Q: The target is a rhodanese domain-containing protein from Streptosporangiales: MTPGQARAVAEEFFNGVRPLTQALEVVVYGFKDGYVAWGREPGPEDPFTPPDIAGSGCIVIDGATGAIAIRPLLSPETVAAQWPG

The starting binder is a nanobody: QVQLQESGGGLVQPGGSLRLSCAASGSISYIFFTGWYRQAPGKQREQVATIFRVGITMYADSVKGRFTISRDNAKNTVYLQMNSLKPEDTAVYYCNALDHKSVFEYSHSWGQGTQVTVSS

Predicted starting complex, target first:
């Protein structure tokens, strides 16, 4: 699975059930076995509005098979280090 | 909750073909992906093929070039075309779907499985 494919999958997972006006910023972190992805509130167009941390979960996408697991929202390095556990 | 029913399994000789079907019914909200998994006796269940709602497909290395996953949205059915079958493909094949309304509201559904036996 390419990074572009992983982004397309993650975008659909987080935003496919959302109105466009409520879309999350999808962040994708690559590691040796796949990708960790999560959604966060978009950075404000107004620089004086602090960013918000959204969501209570992330997904892991297996790069070889496309298998998806839902995991607690931790640092992507921690999630990747625990994979596949 | 989505209910899944597999069909199309059977006994086939090496080199033969089978087509599995996974029909979805029940309370279907938003199927994010449908996947085929298999489990041989004494082994862990392994992913075989996945089709995502966006149309991306993924295959285990052991089946690439031999198996094809496809979807018929009008029938809420996903197919697995299995060609050039080998004895090591012998397993119970399960379909699985992730249905969700939001990032944090989801359910996995599994079928009961269909036996595929490849033997001379």
């Amino acid at each position: 699975m390419t990074p572009g494919q992983a982004r397309a999958v993650a975008e659909e997972f987080f935003n496919g059930v959302r109105p466009l006006t409520q879309a999350l910023e999808v962040v994708v972190y690559g590691f040796k076995d796949g990708y960790v992805a999560w959604g966060r509130e978009p950075g404000p167009e107004d620089p004086f509005t602090p960013p918000d941390i959204a969501g209570s979960g992330c997904i892991v996408i297996d790069g070889a098979t496309g298998a998806i697991a839902i995991r607690p929202l931790l640092s992507p390095e921690t999630v990747a280090a625990q994979w596949p556990g | 909750q989505v209910q899944l029913q597999e069909s199309g399994g059977g006994l086939v000789q090496p080199g033969g073909s089978l087509r599995l079907s996974c029909a979805a019914s029940g309370s279907i909200s938003y199927i994010f992906f449908t996947g085929w998994y298999r489990q041989a006796p004494g082994k862990q269940r392994e992913q075989v093929a996945t089709i995502f709602r966006v149309g991306i497909t993924m295959y285990a290395d052991s089946v690439k070039g031999r198996f094809t996953i496809s979807r018929d949205n009008a029938k809420n059915t996903v197919y697995l075309q299995m060609n050039s079958l080998k004895p090591e493909d012998t397993a119970v094949y399960y379909c699985n779907a992730l249905d969700h309304k939001s990032v944090f509201e989801y359910s996995h559904s599994w079928g009961q499985g269909t036996q595929v036996t490849v033997s001379s």

How does it sit on the target?

A: All structures and outcomes here are computed, not measured. Numbering runs sequentially along each chain. In CDR1, binder Phe32 rests against target Val9, Glu12, Phe13 and Ile68. CDR2 spans the helix bearing target Glu12 and the loop around target Thr65, while CDR3 reaches target Phe13, Phe14 and Ile70.

Q: Binder Val103, in CDR3, leans on target Phe14. What does the swap p.Val103Phe do?

A: The mutant ranks about the same as the start. The ring keeps target Phe14 and adds Leu24 and Ser56, but that wider reach brings no evident benefit.

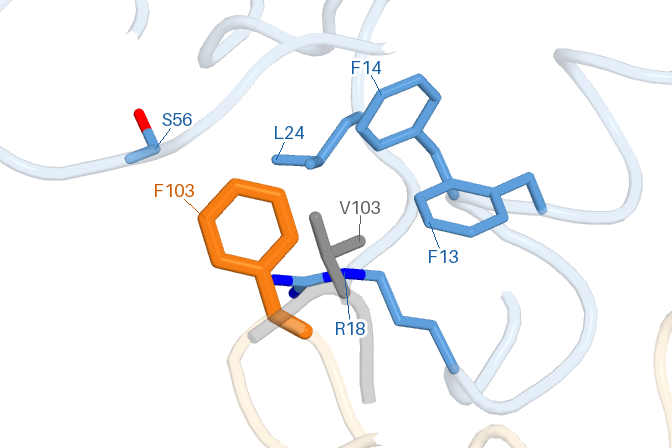
The p.Val103Phe swap, old side chain gray and new orange, with target residues including Phe14, Leu24 and Ser56 in blue. Throughout, dashed lines are the polar contacts of just the one model drawn; the text goes by what most predictions agree on, which may be fewer bonds.

Q: Binder Met58 touches target Met1, Ala64, Thr65 and Gly66. How about p.Met58Val?

A: The ranking hardly moves. Valine retains only target Thr65 and Gly66, suggesting that methionine's length is dispensable.

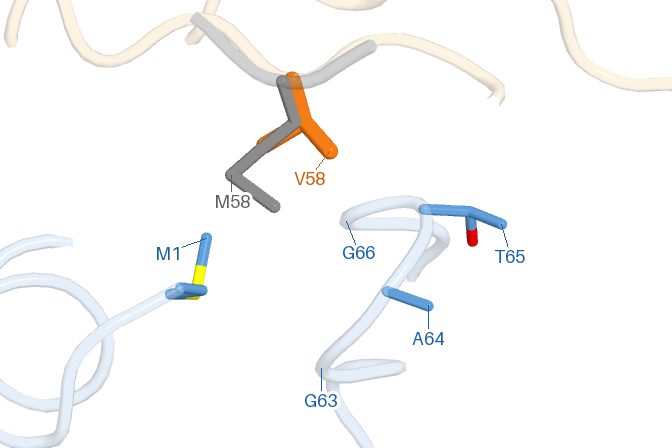
The p.Met58Val swap beside target Met1, Ala64, Thr65 and Gly66.

Q: Binder Arg53 forms a salt bridge with target Glu12. What happens with p.Arg53Asp?

A: It ranks far worse, and the binder cannot be placed reliably. Aspartate would face a like charge, probably turning attraction into repulsion.

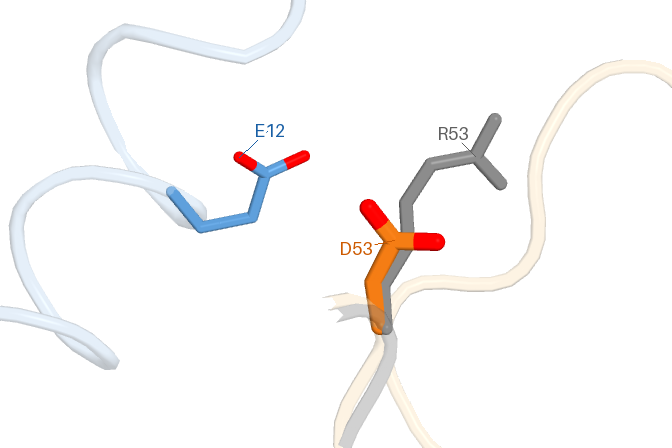
The p.Arg53Asp mutant overlaid on the earlier pose, near target Glu12.

Q: Binder Tyr30 hydrogen-bonds to target Glu12, and binder His100 touches target Phe13 and Val17. What if they change along with binder Phe32 and Arg53, in p.Tyr30Met + p.Phe32Glu + p.Arg53Phe + p.His100Asp?

A: This mutant ranks far worse, with no dependable pose. Losing the polar bonds to target Glu12 and putting acids against hydrophobic surface could both hurt, but the effects cannot be separated.

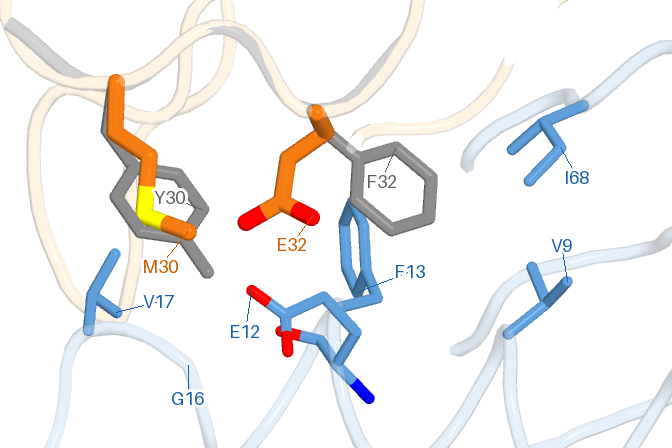
The p.Phe32Glu + p.Tyr30Met swaps overlaid on the earlier pose, near target Val9, Glu12, Phe13 and Ile68.

Q: Binder Tyr59 only grazes target Ala64. Does p.Tyr59Asp matter?

A: It ranks about level. Aspartate grazes the same residue, so this position is probably too peripheral for the charge to count.

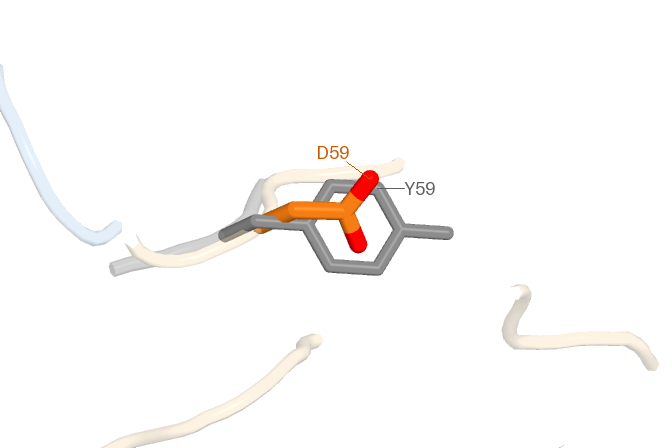
The p.Tyr59Asp swap, with no target residue close enough to draw.

Q: Binder Phe33 touches target Ile68, and binder Ile56 touches target Gln5. How does p.Tyr30Phe + p.Phe33Ser + p.Arg53Lys + p.Ile56Gly fare, which also alters the partners of target Glu12?

A: It ranks worse, and its placement is uncertain. Lysine preserves the positive charge, but the tyrosine hydroxyl goes, and serine and glycine offer little packing surface. Any of the swaps might contribute.

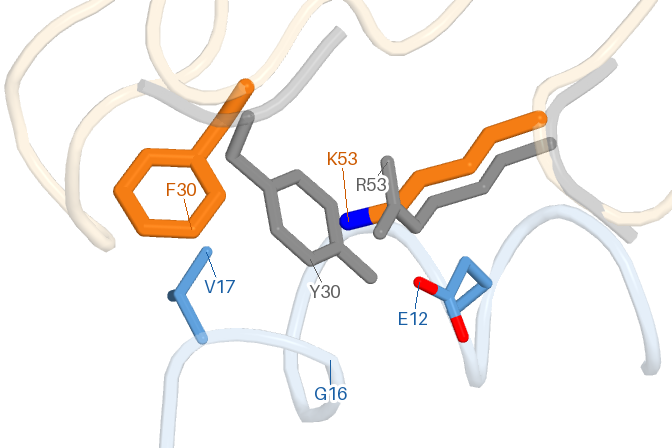
The p.Tyr30Phe + p.Arg53Lys swaps near target Glu12, Gly16 and Val17.

Q: Binder Phe52 covers target Met1, Val9, Gly66 and Ile68, while binder Thr50 and Leu98 skim target Thr65 and Phe13, respectively. What of p.Tyr30Lys + p.Thr50Pro + p.Phe52Ile + p.Leu98Arg?

A: That ranks far worse, leaving no trustworthy contacts to read. Proline may distort the strand entering CDR2, and losing the ring at binder position 52 may leave a gap, though neither is tested alone.

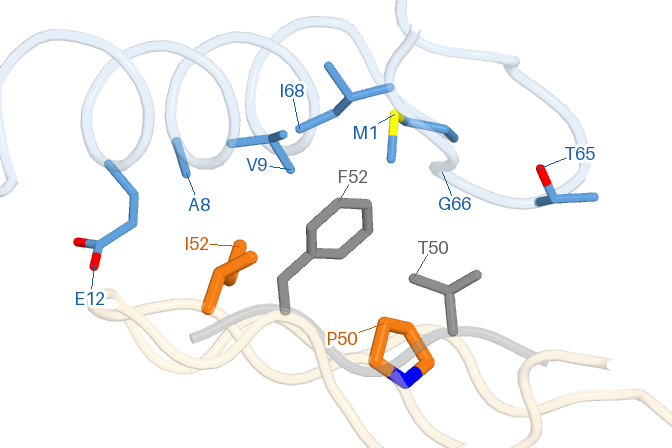
The p.Phe52Ile + p.Thr50Pro swaps near target Met1, Val9, Thr65 and Ile68.

Q: Back at binder Val103, against target Phe14, what does p.Val103Tyr give?

A: An essentially unchanged ranking, so the start remains the best design so far. Tyrosine lies against target Arg18 instead, apparently an even trade.

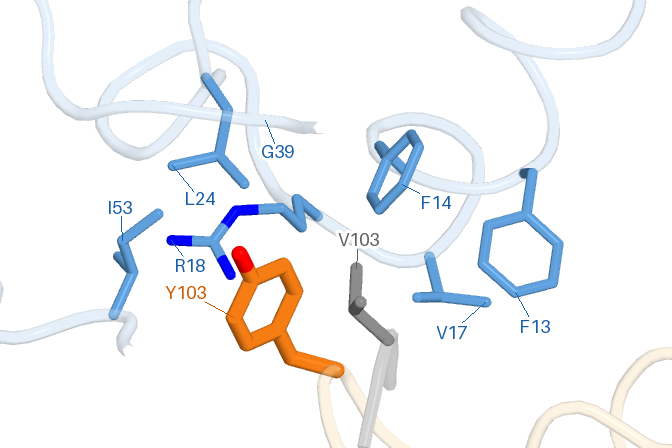
The p.Val103Tyr swap near target Phe14 and Arg18.

Q: And p.Phe33Leu, where the binder's ring meets target Ile68?

A: This ranks better and becomes the best design so far. Leucine still meets target Ile68, which binder Leu98 now touches too, and binder Tyr106 gains target Phe13. A smaller hydrophobic side chain may let its neighbours settle closer.

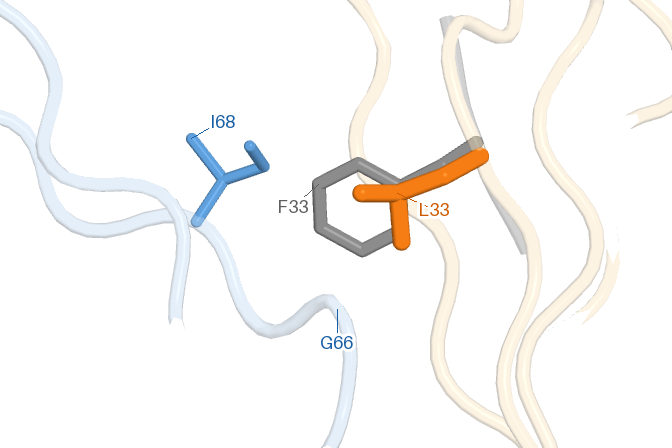
The p.Phe33Leu swap beside target Gly66 and Ile68.

Q: Binder Tyr106 now touches target Phe13 and Ile70. What follows from p.Tyr106Val?

A: The mutant ranks better, and the swap is carried forward. Valine keeps both partners, while binder Phe104 gains target Phe13, Phe14 and Gly57. Binder Leu98 loses target Ile68, and binder His100 loses a hydrogen bond to the backbone of target Phe13. Making room for the neighbouring ring plausibly outweighs those losses.

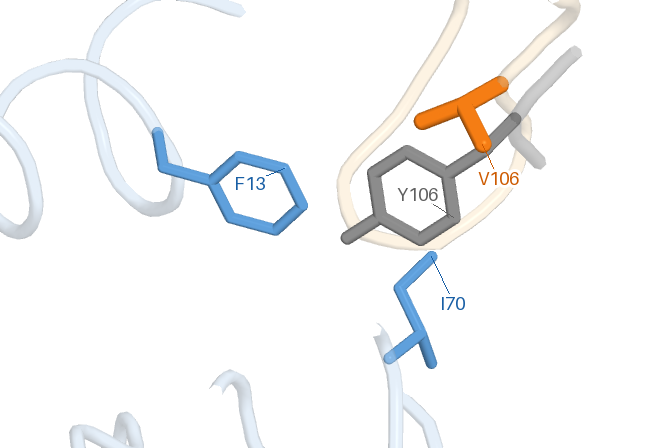
The p.Tyr106Val swap beside target Phe13 and Ile70.

Q: Binder Phe104 now nestles among target Phe13, Phe14, Gly57, Cys58 and Ile70. Suppose it changes with the binder residues around target Glu12, in p.Tyr30Phe + p.Phe32Leu + p.Arg53Ile + p.Phe104Trp?

A: The combination ranks worse. Tryptophan keeps the same partners, but the hydrogen bond and salt bridge to target Glu12 disappear. Binder Leu32 misses target Val9 and Ile68, and binder Phe52 also loses the latter. These losses seem likelier causes than the tryptophan, although no swap is isolated.

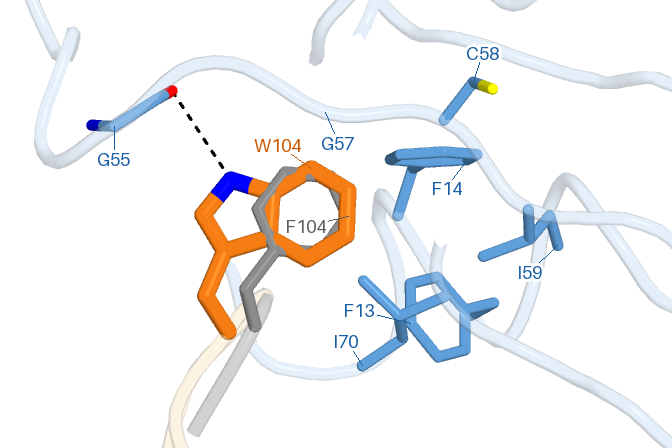
The p.Phe104Trp swap among target Phe13, Phe14, Gly57, Cys58 and Ile70.

Q: Binder Val103 currently touches target Phe14 and Arg18. How does p.Val103Phe do in this setting?

A: It ranks roughly even with the best design so far and is not kept. The ring contacts only target Phe14, so its bulk seems to add little.

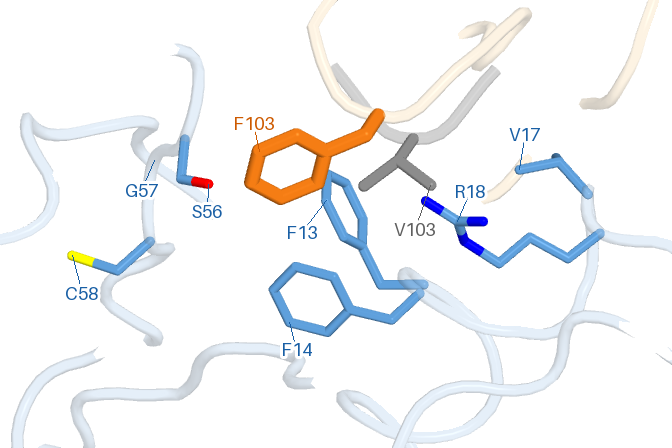
The p.Val103Phe swap near target Phe14, Val17 and Arg18.

Q: Binder Leu33 now just brushes target Gly66 and Ile68. What about reverting it with p.Leu33Phe?

A: The reversion ranks worse, so leucine stays. Phenylalanine makes fuller contact with target Ile68, yet its size may hinder the surrounding fit. More contact at one residue need not improve a design.

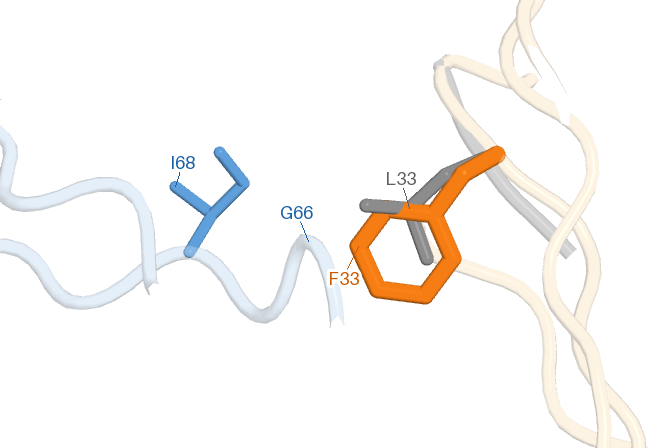
The p.Leu33Phe swap beside target Gly66 and Ile68.

Q: What does p.Phe104Leu do where the binder's ring meets target Phe13, Phe14, Gly57, Cys58 and Ile70?

A: It leaves the ranking much as it is, and phenylalanine stays. Leucine retains only target Gly57; the contacts do not explain why that costs so little.

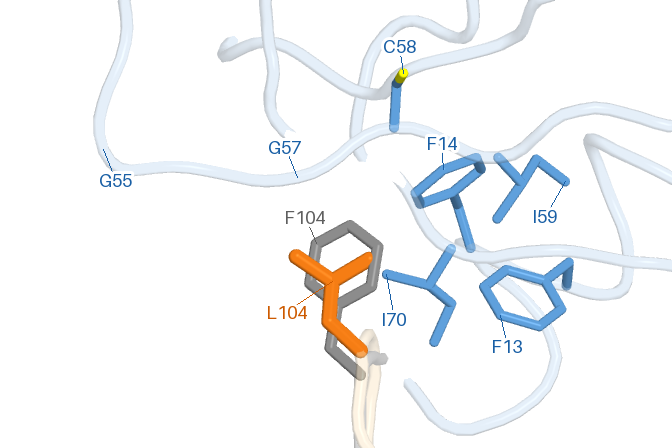
The p.Phe104Leu swap near target Phe13, Phe14, Gly57 and Ile70.

Q: Binder Ser102 lightly touches target Val17. How does p.Tyr30Phe + p.Phe52Leu + p.Tyr59Ser + p.Ser102Thr compare, given that it also alters residues facing target Glu12, Val9 and Ala64?

A: It ranks far worse, with no convincing placement. Removing both the hydroxyl of binder Tyr30 and the ring of binder Phe52 may be responsible, but the other swaps cannot be excluded.

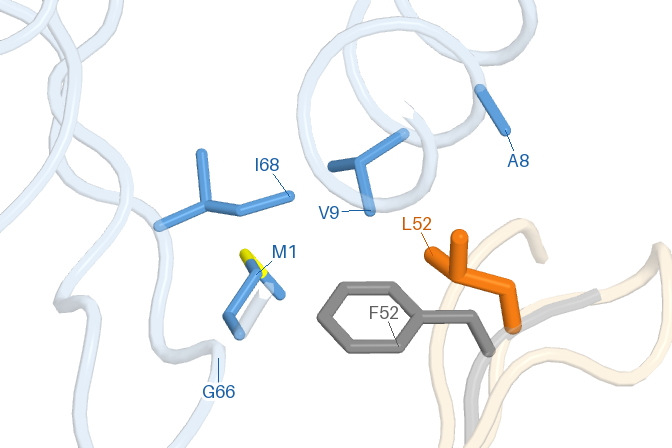
The p.Phe52Leu swap near target Met1, Val9, Gly66 and Ile68.

Q: Binder Ile56 rests on target Gln5. What comes of p.Ile56Gln?

A: The mutant ranks worse, even though glutamine keeps that contact and adds a hydrogen bond to it. Polar groups must give up water to pair, so the bond may not repay the lost hydrophobic surface.

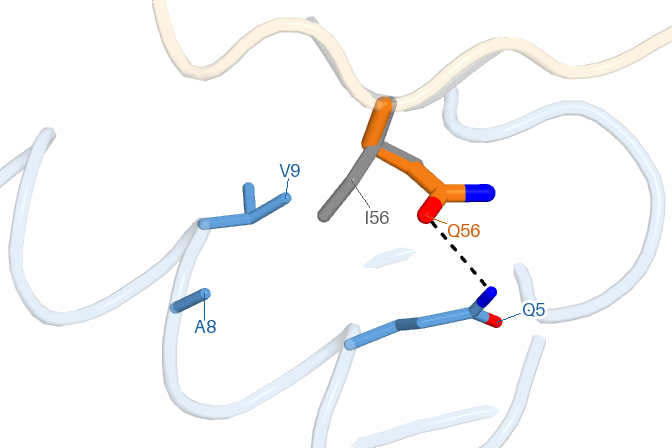
The p.Ile56Gln swap beside target Gln5, Ala8 and Val9.

Q: What about p.Phe52Ser alone, replacing the binder's ring over target Met1, Val9, Gly66 and Ile68?

A: It ranks worse. Serine scarcely reaches target Val9. Binder Leu33 and Val54 gain target Ala67 and Val9, respectively, but target Glu12 loses its salt bridge to binder Arg53 and its packing with binder Tyr30, and binder Val103 leaves target Arg18. The ring appears to position the wider interface.

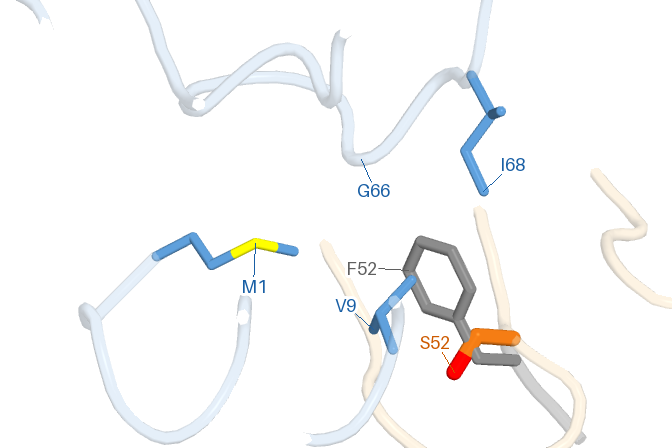
The p.Phe52Ser swap near target Met1, Val9, Gly66 and Ile68.

Q: Binder Met58 now touches target Met1, Ala64 and Thr65. How does p.Met58Val fare here?

A: This time it ranks better, joining binder Leu33 and Val106 in the best design so far. Valine touches only target Thr65, so contacts do not account for the gain. The same swap is neutral in the starting design, suggesting that its value depends on the other changes.

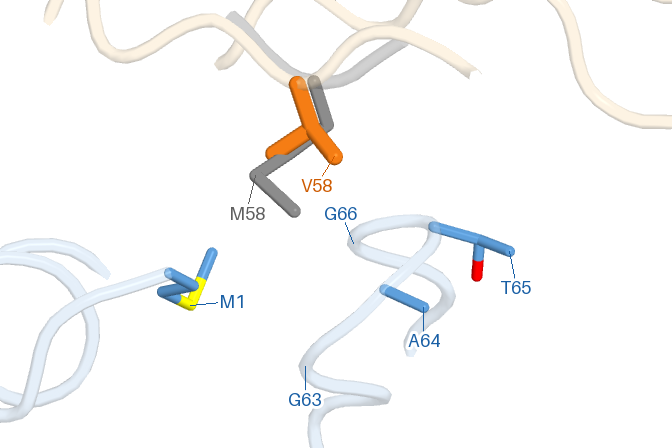
The p.Met58Val swap near target Met1, Ala64 and Thr65.

Q: Consider p.Tyr30Lys + p.Ile56Val + p.His100Leu + p.Val103Phe. On the target, the tyrosine touches Glu12, Gly16 and Val17, the isoleucine Gln5, the histidine Phe13 and Val17, and the valine Phe14 and Arg18. What happens?

A: The mutant ranks better, and all these swaps are kept. Binder Lys30 has no consistent partner, so the tyrosine's hydrogen bond is dispensable here. Binder Val56 adds target Val9, binder Leu100 keeps histidine's partners, and binder Phe103 adds target Leu24 and Gly55. Binder Arg53 also gains packing against target Glu12, and binder Val54 against target Ala8 and Val9. A closer hydrophobic fit along the helix may explain it, but no single swap can take the credit.

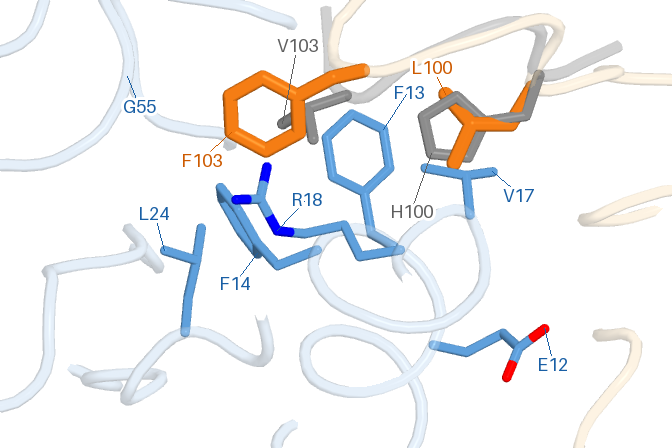
The p.Val103Phe + p.His100Leu swaps near target Phe13, Phe14, Val17, Arg18 and Leu24.

Q: Which design is best overall?

A: The one just described: QVQLQESGGGLVQPGGSLRLSCAASGSISKIFLTGWYRQAPGKQREQVATIFRVGVTVYADSVKGRFTISRDNAKNTVYLQMNSLKPEDTAVYYCNALDLKSFFEVSHSWGQGTQVTVSS

It ranks far better than the start and has a confidently predicted interface. It carries p.Tyr30Lys + p.Phe33Leu + p.Ile56Val + p.Met58Val + p.His100Leu + p.Val103Phe + p.Tyr106Val.

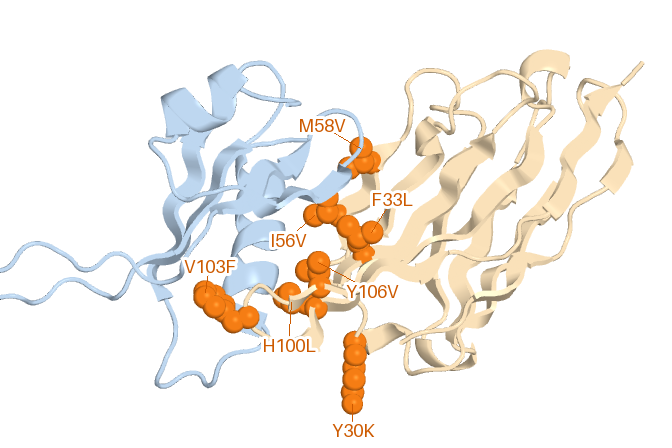
The final complex, target pale blue and binder pale orange, with side chains that differ from the start as orange spheres.

Q: What does this target want from a binder?

A: The predictions favor a largely hydrophobic face with a few polar anchors. Aromatic rings at binder positions 32 and 52 cover target Val9 and Ile68, with the clearest evidence for Phe52. Binder Arg53 supplies a positive charge for target Glu12, and binder Gln47 and Thr50 hydrogen-bond to the backbone of target Thr65. In CDR3, binder Leu100, Phe103, Phe104 and Val106 cover the patch around target Phe13 and Phe14, though smaller hydrophobic residues are tolerated at 103 and 104.

The predictions also favor modest aliphatic side chains at binder positions 33, 56, 58 and 106. They disfavor an acid at 53, a small polar residue at 52, glutamine at 56, and the original bulky rings at 33 and 106.